Side-chain swaps in a nanobody against a bacterial RNA-binding protein

The chemical problem at this site was how to cover a greasy surface bordered by charge. The target, an RNA-binding protein from a Betaproteobacteria bacterium (possibly just one domain of it), presented strands rich in valine and leucine, with acidic, basic and other polar side chains scattered around them. Every structure and outcome here came from a model's view of the interface, and nothing was measured at the bench.

Target sequence: MIKLDLAHLSREDLENAVMERCSQFGSVSQVVIVQDSANYTFALAAVEMSTAAEKMAVLRNLGDSLVDDTVVIRIEQQ

Starting nanobody (VHH): QVQLQESGGGLVQPGGSLRLSCAASGSNFKIRITGWYRQVPGKERELVATILSDGHTNFADSARGRFTISRGNAKNTVYLQMNNLKPEDTAVYYCWSLVKSYVFSSTWGQGTQVTVSS

The predicted pose of the binder on its target:
């Protein structure tokens, strides 16, 4: 789980913040944001890492769930 | 390529219930996330609920406790059960999905109108 300022960060800013946090664990292939732009209650980030080991590291440190082979991270409003 | 078709919208009295359906069709796709959004004219689309392919769910505060989201036995249909409906739930409801083939891609349904009025 990650806390970010959903009310003031753009989709691109959210993607970049998640990318930065996940890159501590390896090479990030893709980040996609599912965002509530109207009420700023929560967002989800679907993250793809280059290797299985990196993916597991992200899941352990930041992730809320592993959906098939995709790590999903919950973003809460800080 | 994935196509989404919503159904189940309509007119309902305050306090009533509706069940929306989102049927996914197409080939060579795996759905990772399905979500329901709603939009009131003149406002941005608001995320209502999500369901991940493993069954994990998330809800906006406005929906928590009144709505549930579930997946059908065939796994190509997602339902939004809306209970204790209020006039402020009036909106066009859109189904959205994040799918994975080689990369992530997303798609929207056409929308279904929900009107809560006496």
């Amino acid at each position: 789980m990650i806390k970010l300022d959903l009310a003031h960060l753009s989709r691109e800013d959210l993607e970049n913040a998640v990318m930065e946090r996940c890159s501590q664990f390896g090479s990030v292939s893709q980040v996609v944001i599912v965002q509530d732009s109207a009420n700023y209650t929560f967002a989800l980030a679907a993250v793809e890492m280059s290797t299985a080991a990196e993916k597991m590291a992200v899941l352990r440190n930041l992730g809320d769930s592993l959906v098939d082979d995709t790590v999903v991270i919950r973003i809460e409003q800080q | 390529q994935v196509q989404l078709q919503e159904s189940g919208g309509g007119l309902v009295q305050p306090g009533g219930s509706l069940r929306l359906s989102c049927a996914a069709s197409g080939s060579n796709f795996k759905i990772r996330i399905t979500g329901w959004y709603r939009q009131v004219p003149g406002k941005e689309r608001e995320l209502v609920a999500t369901i991940l392919s493993d069954g994990h769910t998330n809800f906006a505060d406005s929906a928590r406790g009144r709505f549930t989201i579930s997946r059908g036995n065939a796994k190509n249909t997602v339902y939004l059960q809306m209970n204790n409906l209020k006039p402020e739930d009036t909106a066009v409801y859109y189904c959205w999905s994040l799918v994975k083939s080689y990369v992530f891609s997303s798609t929207w349904g056409q929308g279904t109108q929900v009107t809560v009025s006496s």

Residues were numbered sequentially along each chain, without an antibody numbering scheme. At the start, the binder's CDR3 loop lay over target Gln30, Val32, Val34 and Glu48, while CDR2 covered Phe42, Leu44, Val67 and Val72. CDR1 reached the target's acidic Asp68 and Asp69, and framework residues met the loop around its Asn39. In each round, a script made swaps in the best design so far, called the parent, and the variant was compared with it.

Round 1, p.Ser53Gln + p.Phe104Trp, performed on a par with the parent in silico. In CDR3, Phe104 had rested against target Gln30, Val32, Ala46, Glu48 and Thr70, with a backbone hydrogen bond to Gln30. Tryptophan occupied much the same place and hydrogen-bonded to Gln30 and Glu48. In CDR2, Gln53 settled against target Val67, which serine had only grazed, and binder His56 met target Ser65. The added contacts brought no net benefit, and the parent stayed.

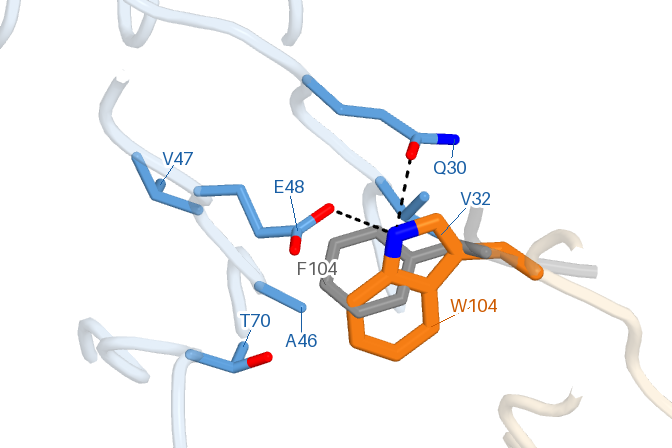
The p.Phe104Trp swap near target Gln30, Val32, Ala46, Glu48 and Thr70, with the old side chain in gray, the new one in orange and target residues in blue. In every panel, a dashed line is a polar contact in that particular model; the text goes by what most predictions agree on, which may be fewer bonds.

Round 2, p.Leu98Pro, gave a far poorer predicted binder. Leu98 in CDR3 had lain against target Val32, and with proline the model could not place the nanobody reliably. Proline has less reach, lacks a backbone NH and restricts the chain, so it may have disturbed the base of the loop as well as that hydrophobic contact. The swap was dropped.

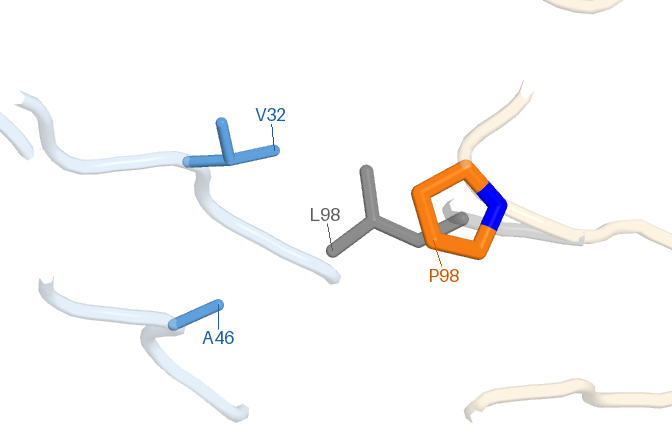
The p.Leu98Pro variant laid onto the parent's pose, near target Val32 and Ala46.

In round 3, p.Arg32Lys + p.Leu98Phe underperformed badly in silico and was discarded. Arg32 in CDR1 had formed salt bridges with target Asp68 and Asp69 and a hydrogen bond to Thr70. Lysine kept the charge with fewer hydrogen-bond donors, while phenylalanine put a rigid ring where leucine had met target Val32. No trustworthy arrangement of the complex emerged, and the blame could not be divided between the swaps.

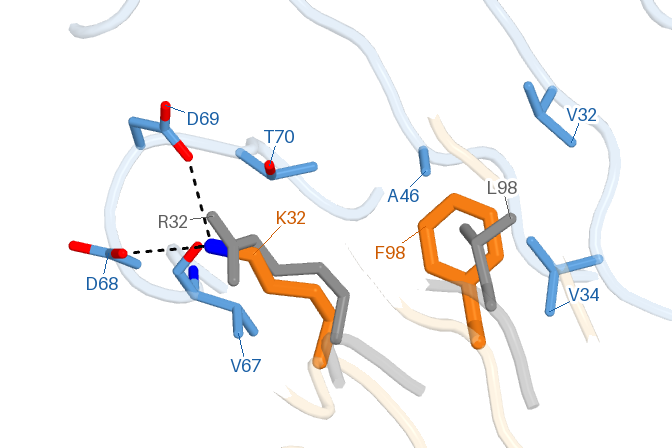
The p.Arg32Lys and p.Leu98Phe swaps, with target Val32, Val34, Asp68, Asp69 and Thr70.

Round 4, p.Thr50Met + p.Val103Ile, was expected neither to help nor to hurt. Thr50 in CDR2 had touched target Leu44, and the longer, flexible methionine reached Val34 and Phe42 as well. In CDR3, isoleucine only brushed target Gln30, as valine had. The hydrophobic patch apparently had room for methionine, but the pair offered no advantage and was not kept.

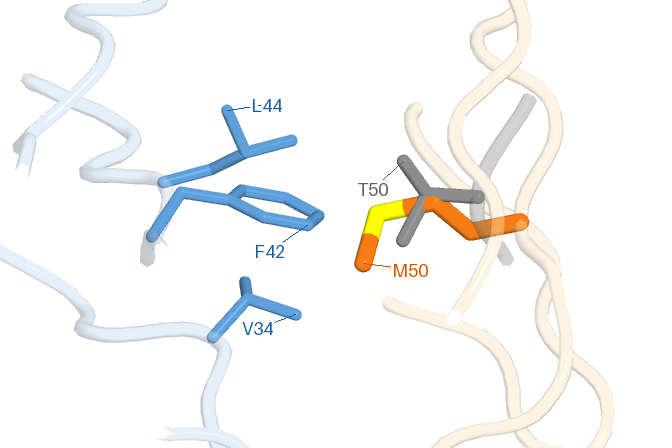
The p.Thr50Met swap beside target Val34, Phe42 and Leu44.

With p.Phe104Tyr, round 5 produced a poorer predicted binder. Only a hydroxyl had been added to the ring lying between target Val32, Ala46 and Thr70, yet the docking became uncertain. A polar tip may have been awkward to accommodate there, though no dependable contacts were available to check this. Phenylalanine remained.

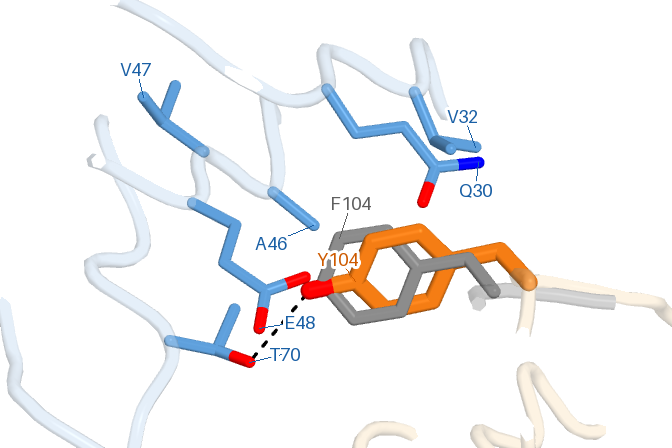
The p.Phe104Tyr swap among target Gln30, Val32, Ala46, Glu48 and Thr70.

Round 6, p.Val103Arg + p.Ser106Glu, outperformed the parent in silico. Arg103 lay against target Gln30, making fuller contact than valine had. Ser106, also in CDR3, had lacked a steady partner, whereas glutamate formed a salt bridge with Arg11 on a target helix. Long, charged side chains plausibly suited this polar rim, although neither swap was tested alone. Both passed into the new parent.

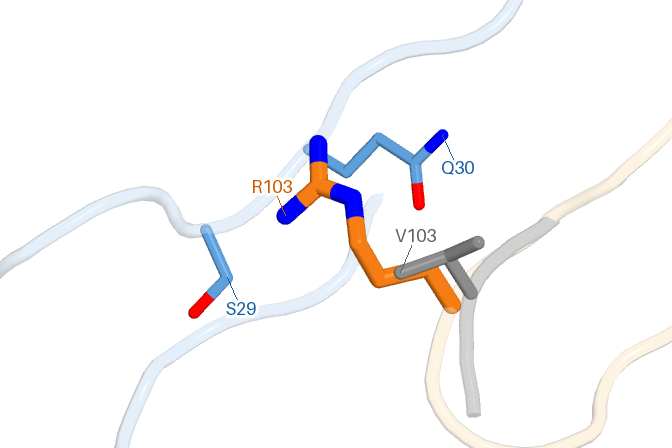
The p.Val103Arg swap next to target Ser29 and Gln30.

The pair in round 7, p.Arg32Gly + p.Arg103Ala, was expected to hurt. Glycine gave up the links from CDR1 to target Asp68, Asp69 and Thr70, leaving only a faint touch on Val67, and alanine no longer reached Gln30. Elsewhere, binder Lys100 lost a salt bridge to target Asp69, and binder Phe104 lost its packing against Gln30. Trimming both side chains probably left too much surface uncovered, and the variant was set aside.

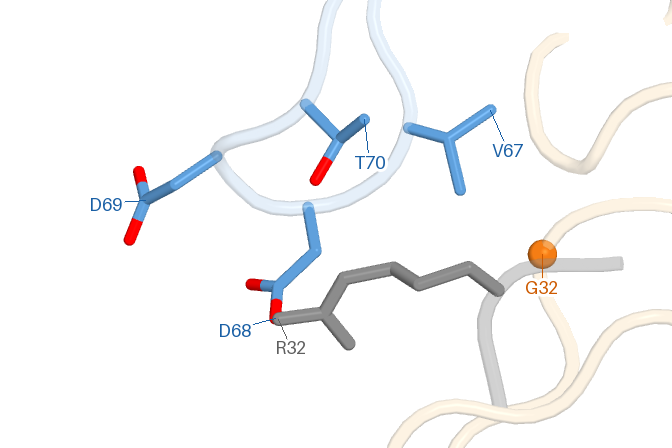
The p.Arg32Gly swap facing target Val67, Asp68, Asp69 and Thr70.

Round 8, p.Leu52His + p.Asn58Asp, underperformed in silico, leaving the parent in place. Leu52 in CDR2 had spanned target Val67 and Val72, but the more polar histidine held only Val72. Asp58 stayed against target Phe42 and lost the hydrogen bond that asparagine had made to Arg74. No salt bridge replaced it, despite the opposite charges. Either loss could have contributed.

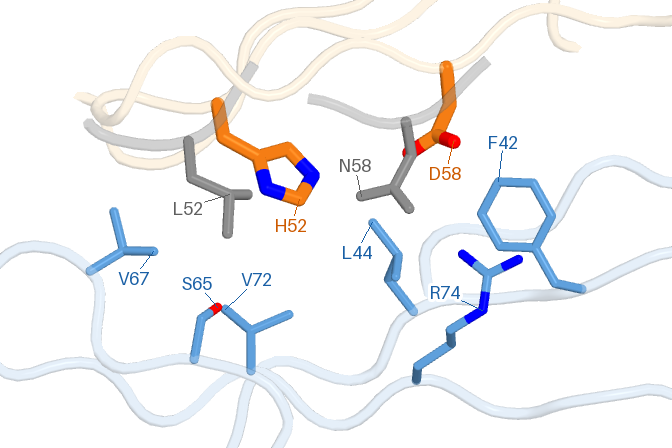
The p.Leu52His and p.Asn58Asp swaps, with target Phe42, Val67, Val72 and Arg74.

Round 9 brought p.Phe104Tyr to the parent carrying Arg103 and Glu106, and the result was a poorer predicted binder. This time the complex was defined well enough to read. Tyrosine kept the backbone hydrogen bond to target Gln30 and added one to Thr70, but lost contact with Ala46. The polar gain may not have repaid the loss of snug nonpolar packing, and the swap was rejected again.

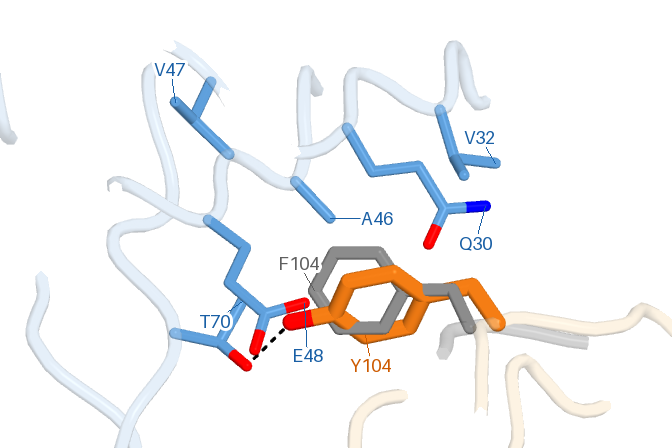
The p.Phe104Tyr swap, with target Gln30, Val32, Ala46, Glu48 and Thr70.

In round 10, p.Thr50Ile + p.Leu52Thr left predicted binding about where it had been. Isoleucine met target Leu44 just as threonine had, while the shorter Thr52 kept Val67 and let go of Val72. Full coverage of both valines therefore seemed dispensable, at least alongside Ile50. Neither swap was carried forward.

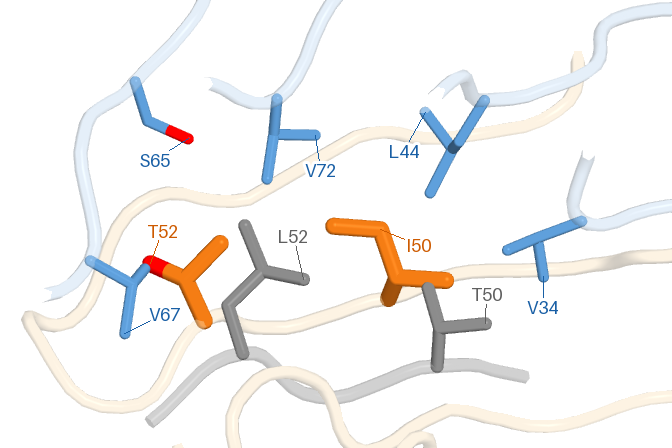
The p.Leu52Thr and p.Thr50Ile swaps over target Leu44, Val67 and Val72.

Round 11, p.Ile33Gly, was expected to hurt severely. Binder Ile33 in CDR1 had only skimmed target Val34 and Val72, yet without it the model found no convincing placement. Such light contacts did not explain so large an effect. The isoleucine may have braced the binder's own loops, which glycine would leave floppier, and it was retained.

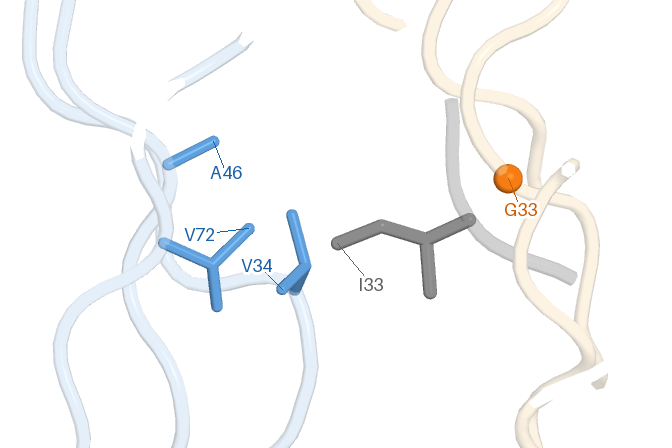
The p.Ile33Gly swap near target Val34, Ala46 and Val72.

Round 12, p.Arg32Ile, yielded a better predicted binder. The salt bridges to target Asp68 and Asp69 and the hydrogen bond to Thr70 disappeared, as did the bridge from binder Lys100 to Asp69. Instead, the branched isoleucine nestled against target Val67 and Thr70. Exposed salt bridges compete with water and can be worth less than buried hydrocarbon, which may explain the gain. The glycine of round 7 had supplied neither. This variant became the parent.

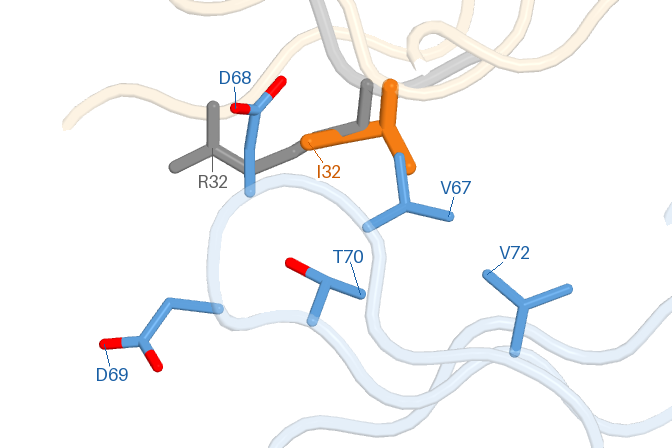
The p.Arg32Ile swap beside target Val67, Asp68, Asp69 and Thr70.

Round 13, p.Asp54Asn, matched the parent in silico. Asp54 in CDR2 had made glancing contact with target Ser65 and Val67, and its neutral counterpart sat more closely against Val67. The charge seemed to matter little at this edge, and aspartate stayed.

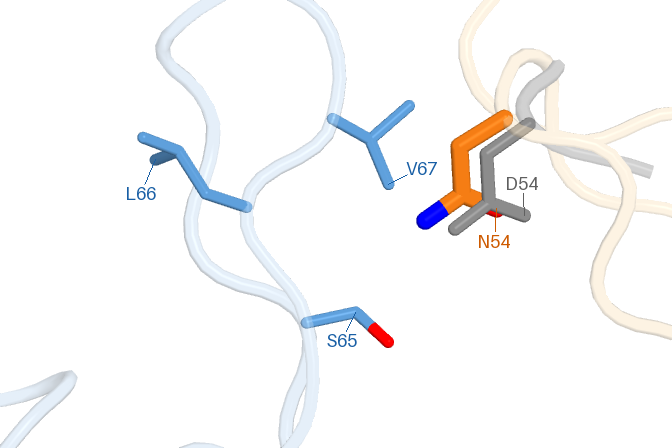
The p.Asp54Asn swap near target Ser65, Leu66 and Val67.

At the same position, p.Asp54Tyr in round 14 gave a poorer predicted binder and was dropped. Tyrosine leaned on target Val67, much as asparagine had, so the contacts did not account for the difference. A bulky ring may simply have suited this CDR2 turn less well than a small polar group.

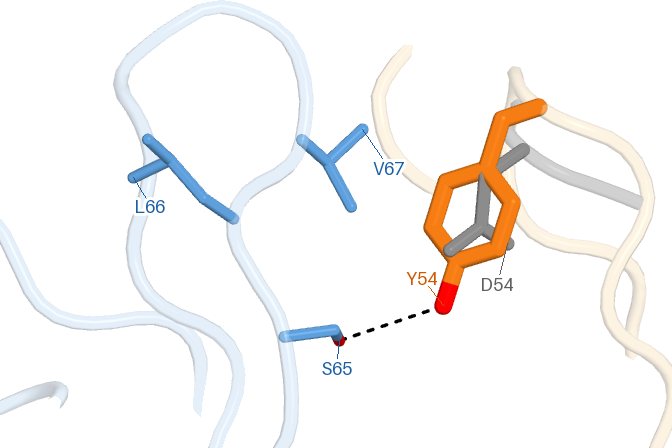
The p.Asp54Tyr swap near target Ser65, Leu66 and Val67.

Round 15, p.Ile33Leu + p.Thr50Asp, underperformed in silico. In this parent, both binder residues lightly touched target Val34 and Leu44. Leucine made firmer contact with Val34, while aspartate found no lasting partner. Binder Arg103 gained contact with target Gln30, but binder Ile32 came away from Val67. A carboxylate facing a hydrophobic patch was a plausible culprit, since uncharged methionine and isoleucine had been tolerated there, though Leu33 could not be cleared. Neither was kept.

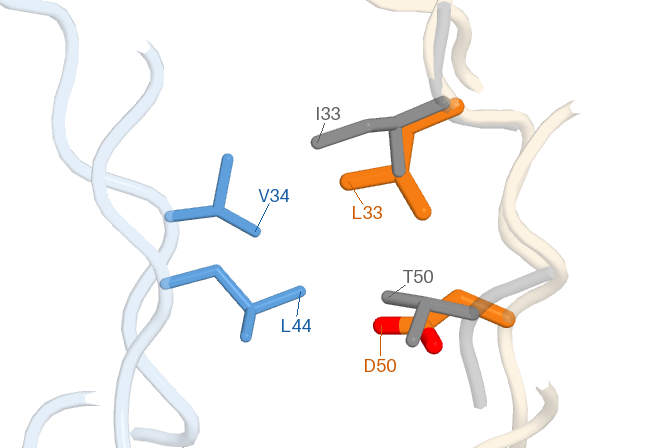
The p.Ile33Leu and p.Thr50Asp swaps facing target Val34 and Leu44.

Round 16, p.Leu98Tyr, made a much poorer predicted binder. Where leucine had met target Val32, tyrosine extended along the target's Val32, Ile33 and Val34, hydrogen-bonding to Arg11 and to the backbone of that Ile33. The whole nanobody shifted, however. Binder Ile33 and Thr50 picked up target Val34 and Gln35, respectively, while framework Arg45, Glu46 and Leu47 lost contacts with target Ser37, Ala38 and Asp36. The ring seemed too large for the original fit, which was consistent with the phenylalanine variant of round 3. Leucine stayed.

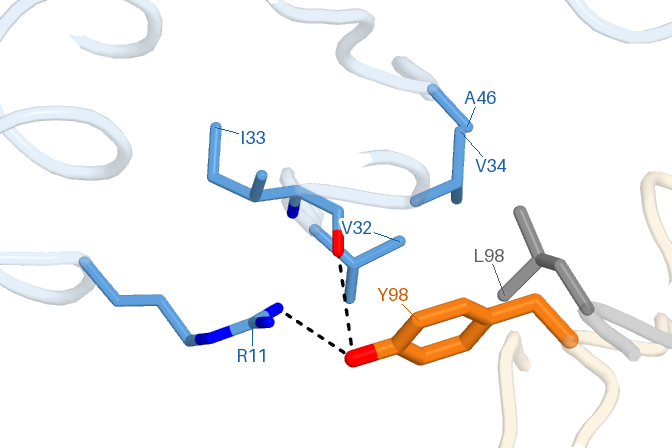
The p.Leu98Tyr swap, with target Arg11, Val32, Ile33 and Val34.

In round 17, p.Phe104Leu was expected to help. Leucine preserved the backbone hydrogen bond to target Gln30 and the packing against Gln30, Val32, Ala46 and Glu48, while giving up Val47 and Thr70. In CDR1, binder Lys30 gained a salt bridge to target Asp68. A smaller aliphatic side chain may have let the nanobody seat more comfortably. The site had accepted tryptophan but not tyrosine, so shape and the placement of polar atoms probably mattered more than size alone. Leu104 entered the parent.

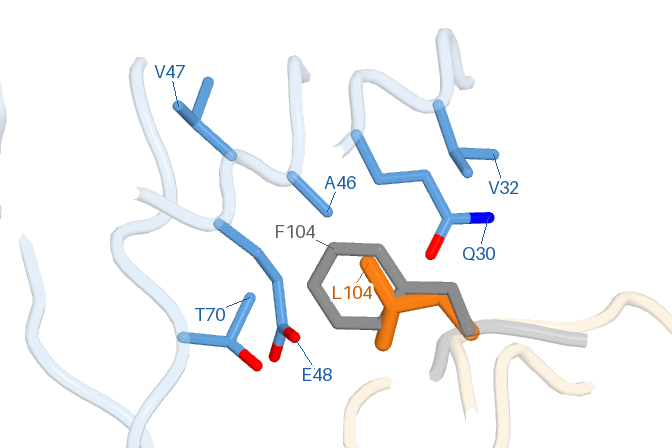
The p.Phe104Leu swap among target Gln30, Val32, Ala46, Val47, Glu48 and Thr70.

Round 18 applied p.Asp54Asn to this parent, with no appreciable change in predicted binding. Both side chains merely grazed target Ser65, Leu66 and Val67. Binder Lys100 came near the like-charged target Lys55, without an evident net cost. The swap was not adopted.

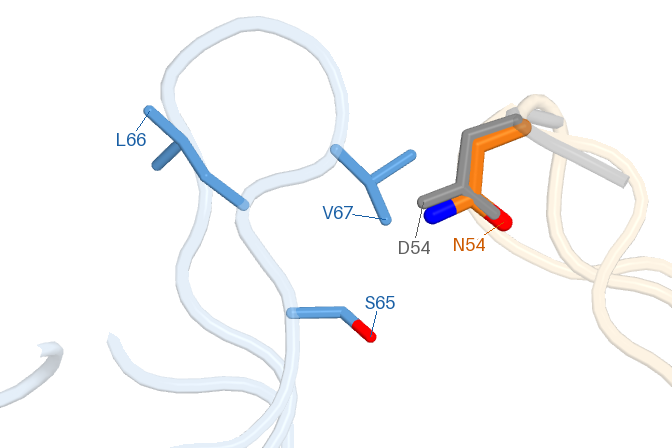
The p.Asp54Asn swap alongside target Ser65, Leu66 and Val67.

Round 19, p.His56Val + p.Asn58His, ran level with the parent in silico. In CDR2, valine was as distant from target Ser65 as histidine had been. His58 retained the contact with target Phe42 and the hydrogen bond to Arg74, and its ring also lay against Leu44 and Arg74. Binder Lys100 again approached target Lys55. Unlike the aspartate of round 8, histidine preserved the hydrogen bond, which may be why it was tolerated. The parent was unchanged.

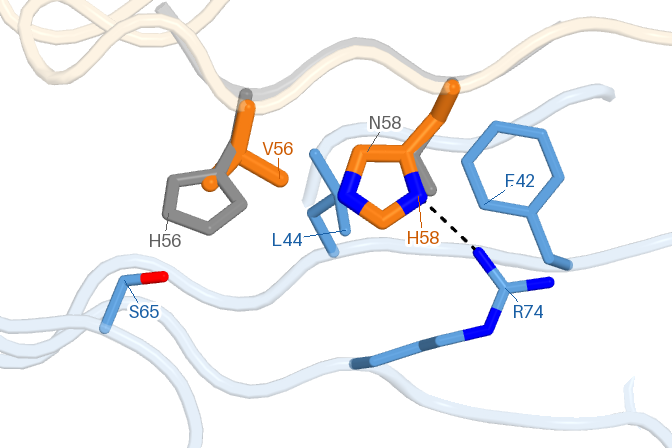
The p.Asn58His and p.His56Val swaps, with target Phe42, Leu44, Ser65 and Arg74.

The best design overall was the one from round 17, carrying p.Arg32Ile + p.Val103Arg + p.Phe104Leu + p.Ser106Glu. It was a far better predicted binder than the starting nanobody, and its interface was modelled with confidence.

Final sequence: QVQLQESGGGLVQPGGSLRLSCAASGSNFKIIITGWYRQVPGKERELVATILSDGHTNFADSARGRFTISRGNAKNTVYLQMNNLKPEDTAVYYCWSLVKSYRLSETWGQGTQVTVSS

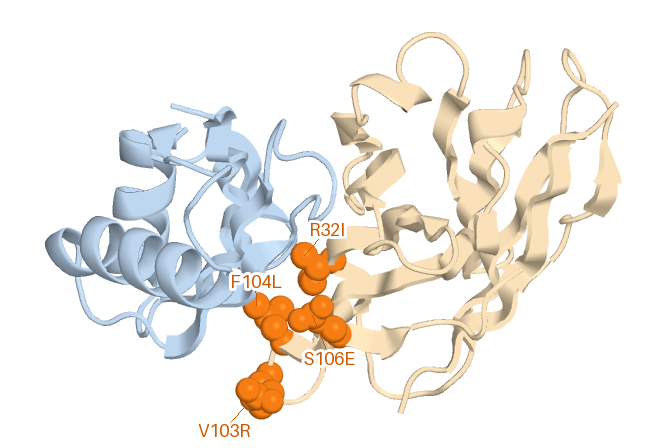
The whole final complex, with the target in pale blue, the binder in pale orange and the side chains that differ from the start as orange spheres.

Taken together, the predictions favored moderately sized aliphatic side chains over the target's strands. Binder Leu98 and Leu104 covered target Val32, with Leu104 also reaching Ala46 and holding Gln30 through a backbone hydrogen bond. Binder Ile32 suited target Val67 and Thr70 better than arginine, and binder Ile33 mattered more than its contacts suggested. Trp96, Thr50 and Leu52 completed the cover over target Val34, Leu44, Val67 and Val72, while framework Glu46 and Leu47 held the loop from target Asp36 to Phe42.

Around the rim, the favored design matched polar groups to partners: binder Glu106 with target Arg11, Arg103 with Gln30, Lys100 with Glu48, Lys30 with Asp68, and a neutral hydrogen-bonding residue at 58 with Arg74. The predictions argued against proline or tyrosine at binder position 98, glycine at 33, and tyrosine at 54 or 104. Less certainly, because they came in pairs, they also disfavored phenylalanine at 98, glycine or lysine at 32, alanine at 103, histidine at 52, and aspartate at 50 or 58. Extra contacts alone were a poor guide, especially when they came at the cost of the overall fit.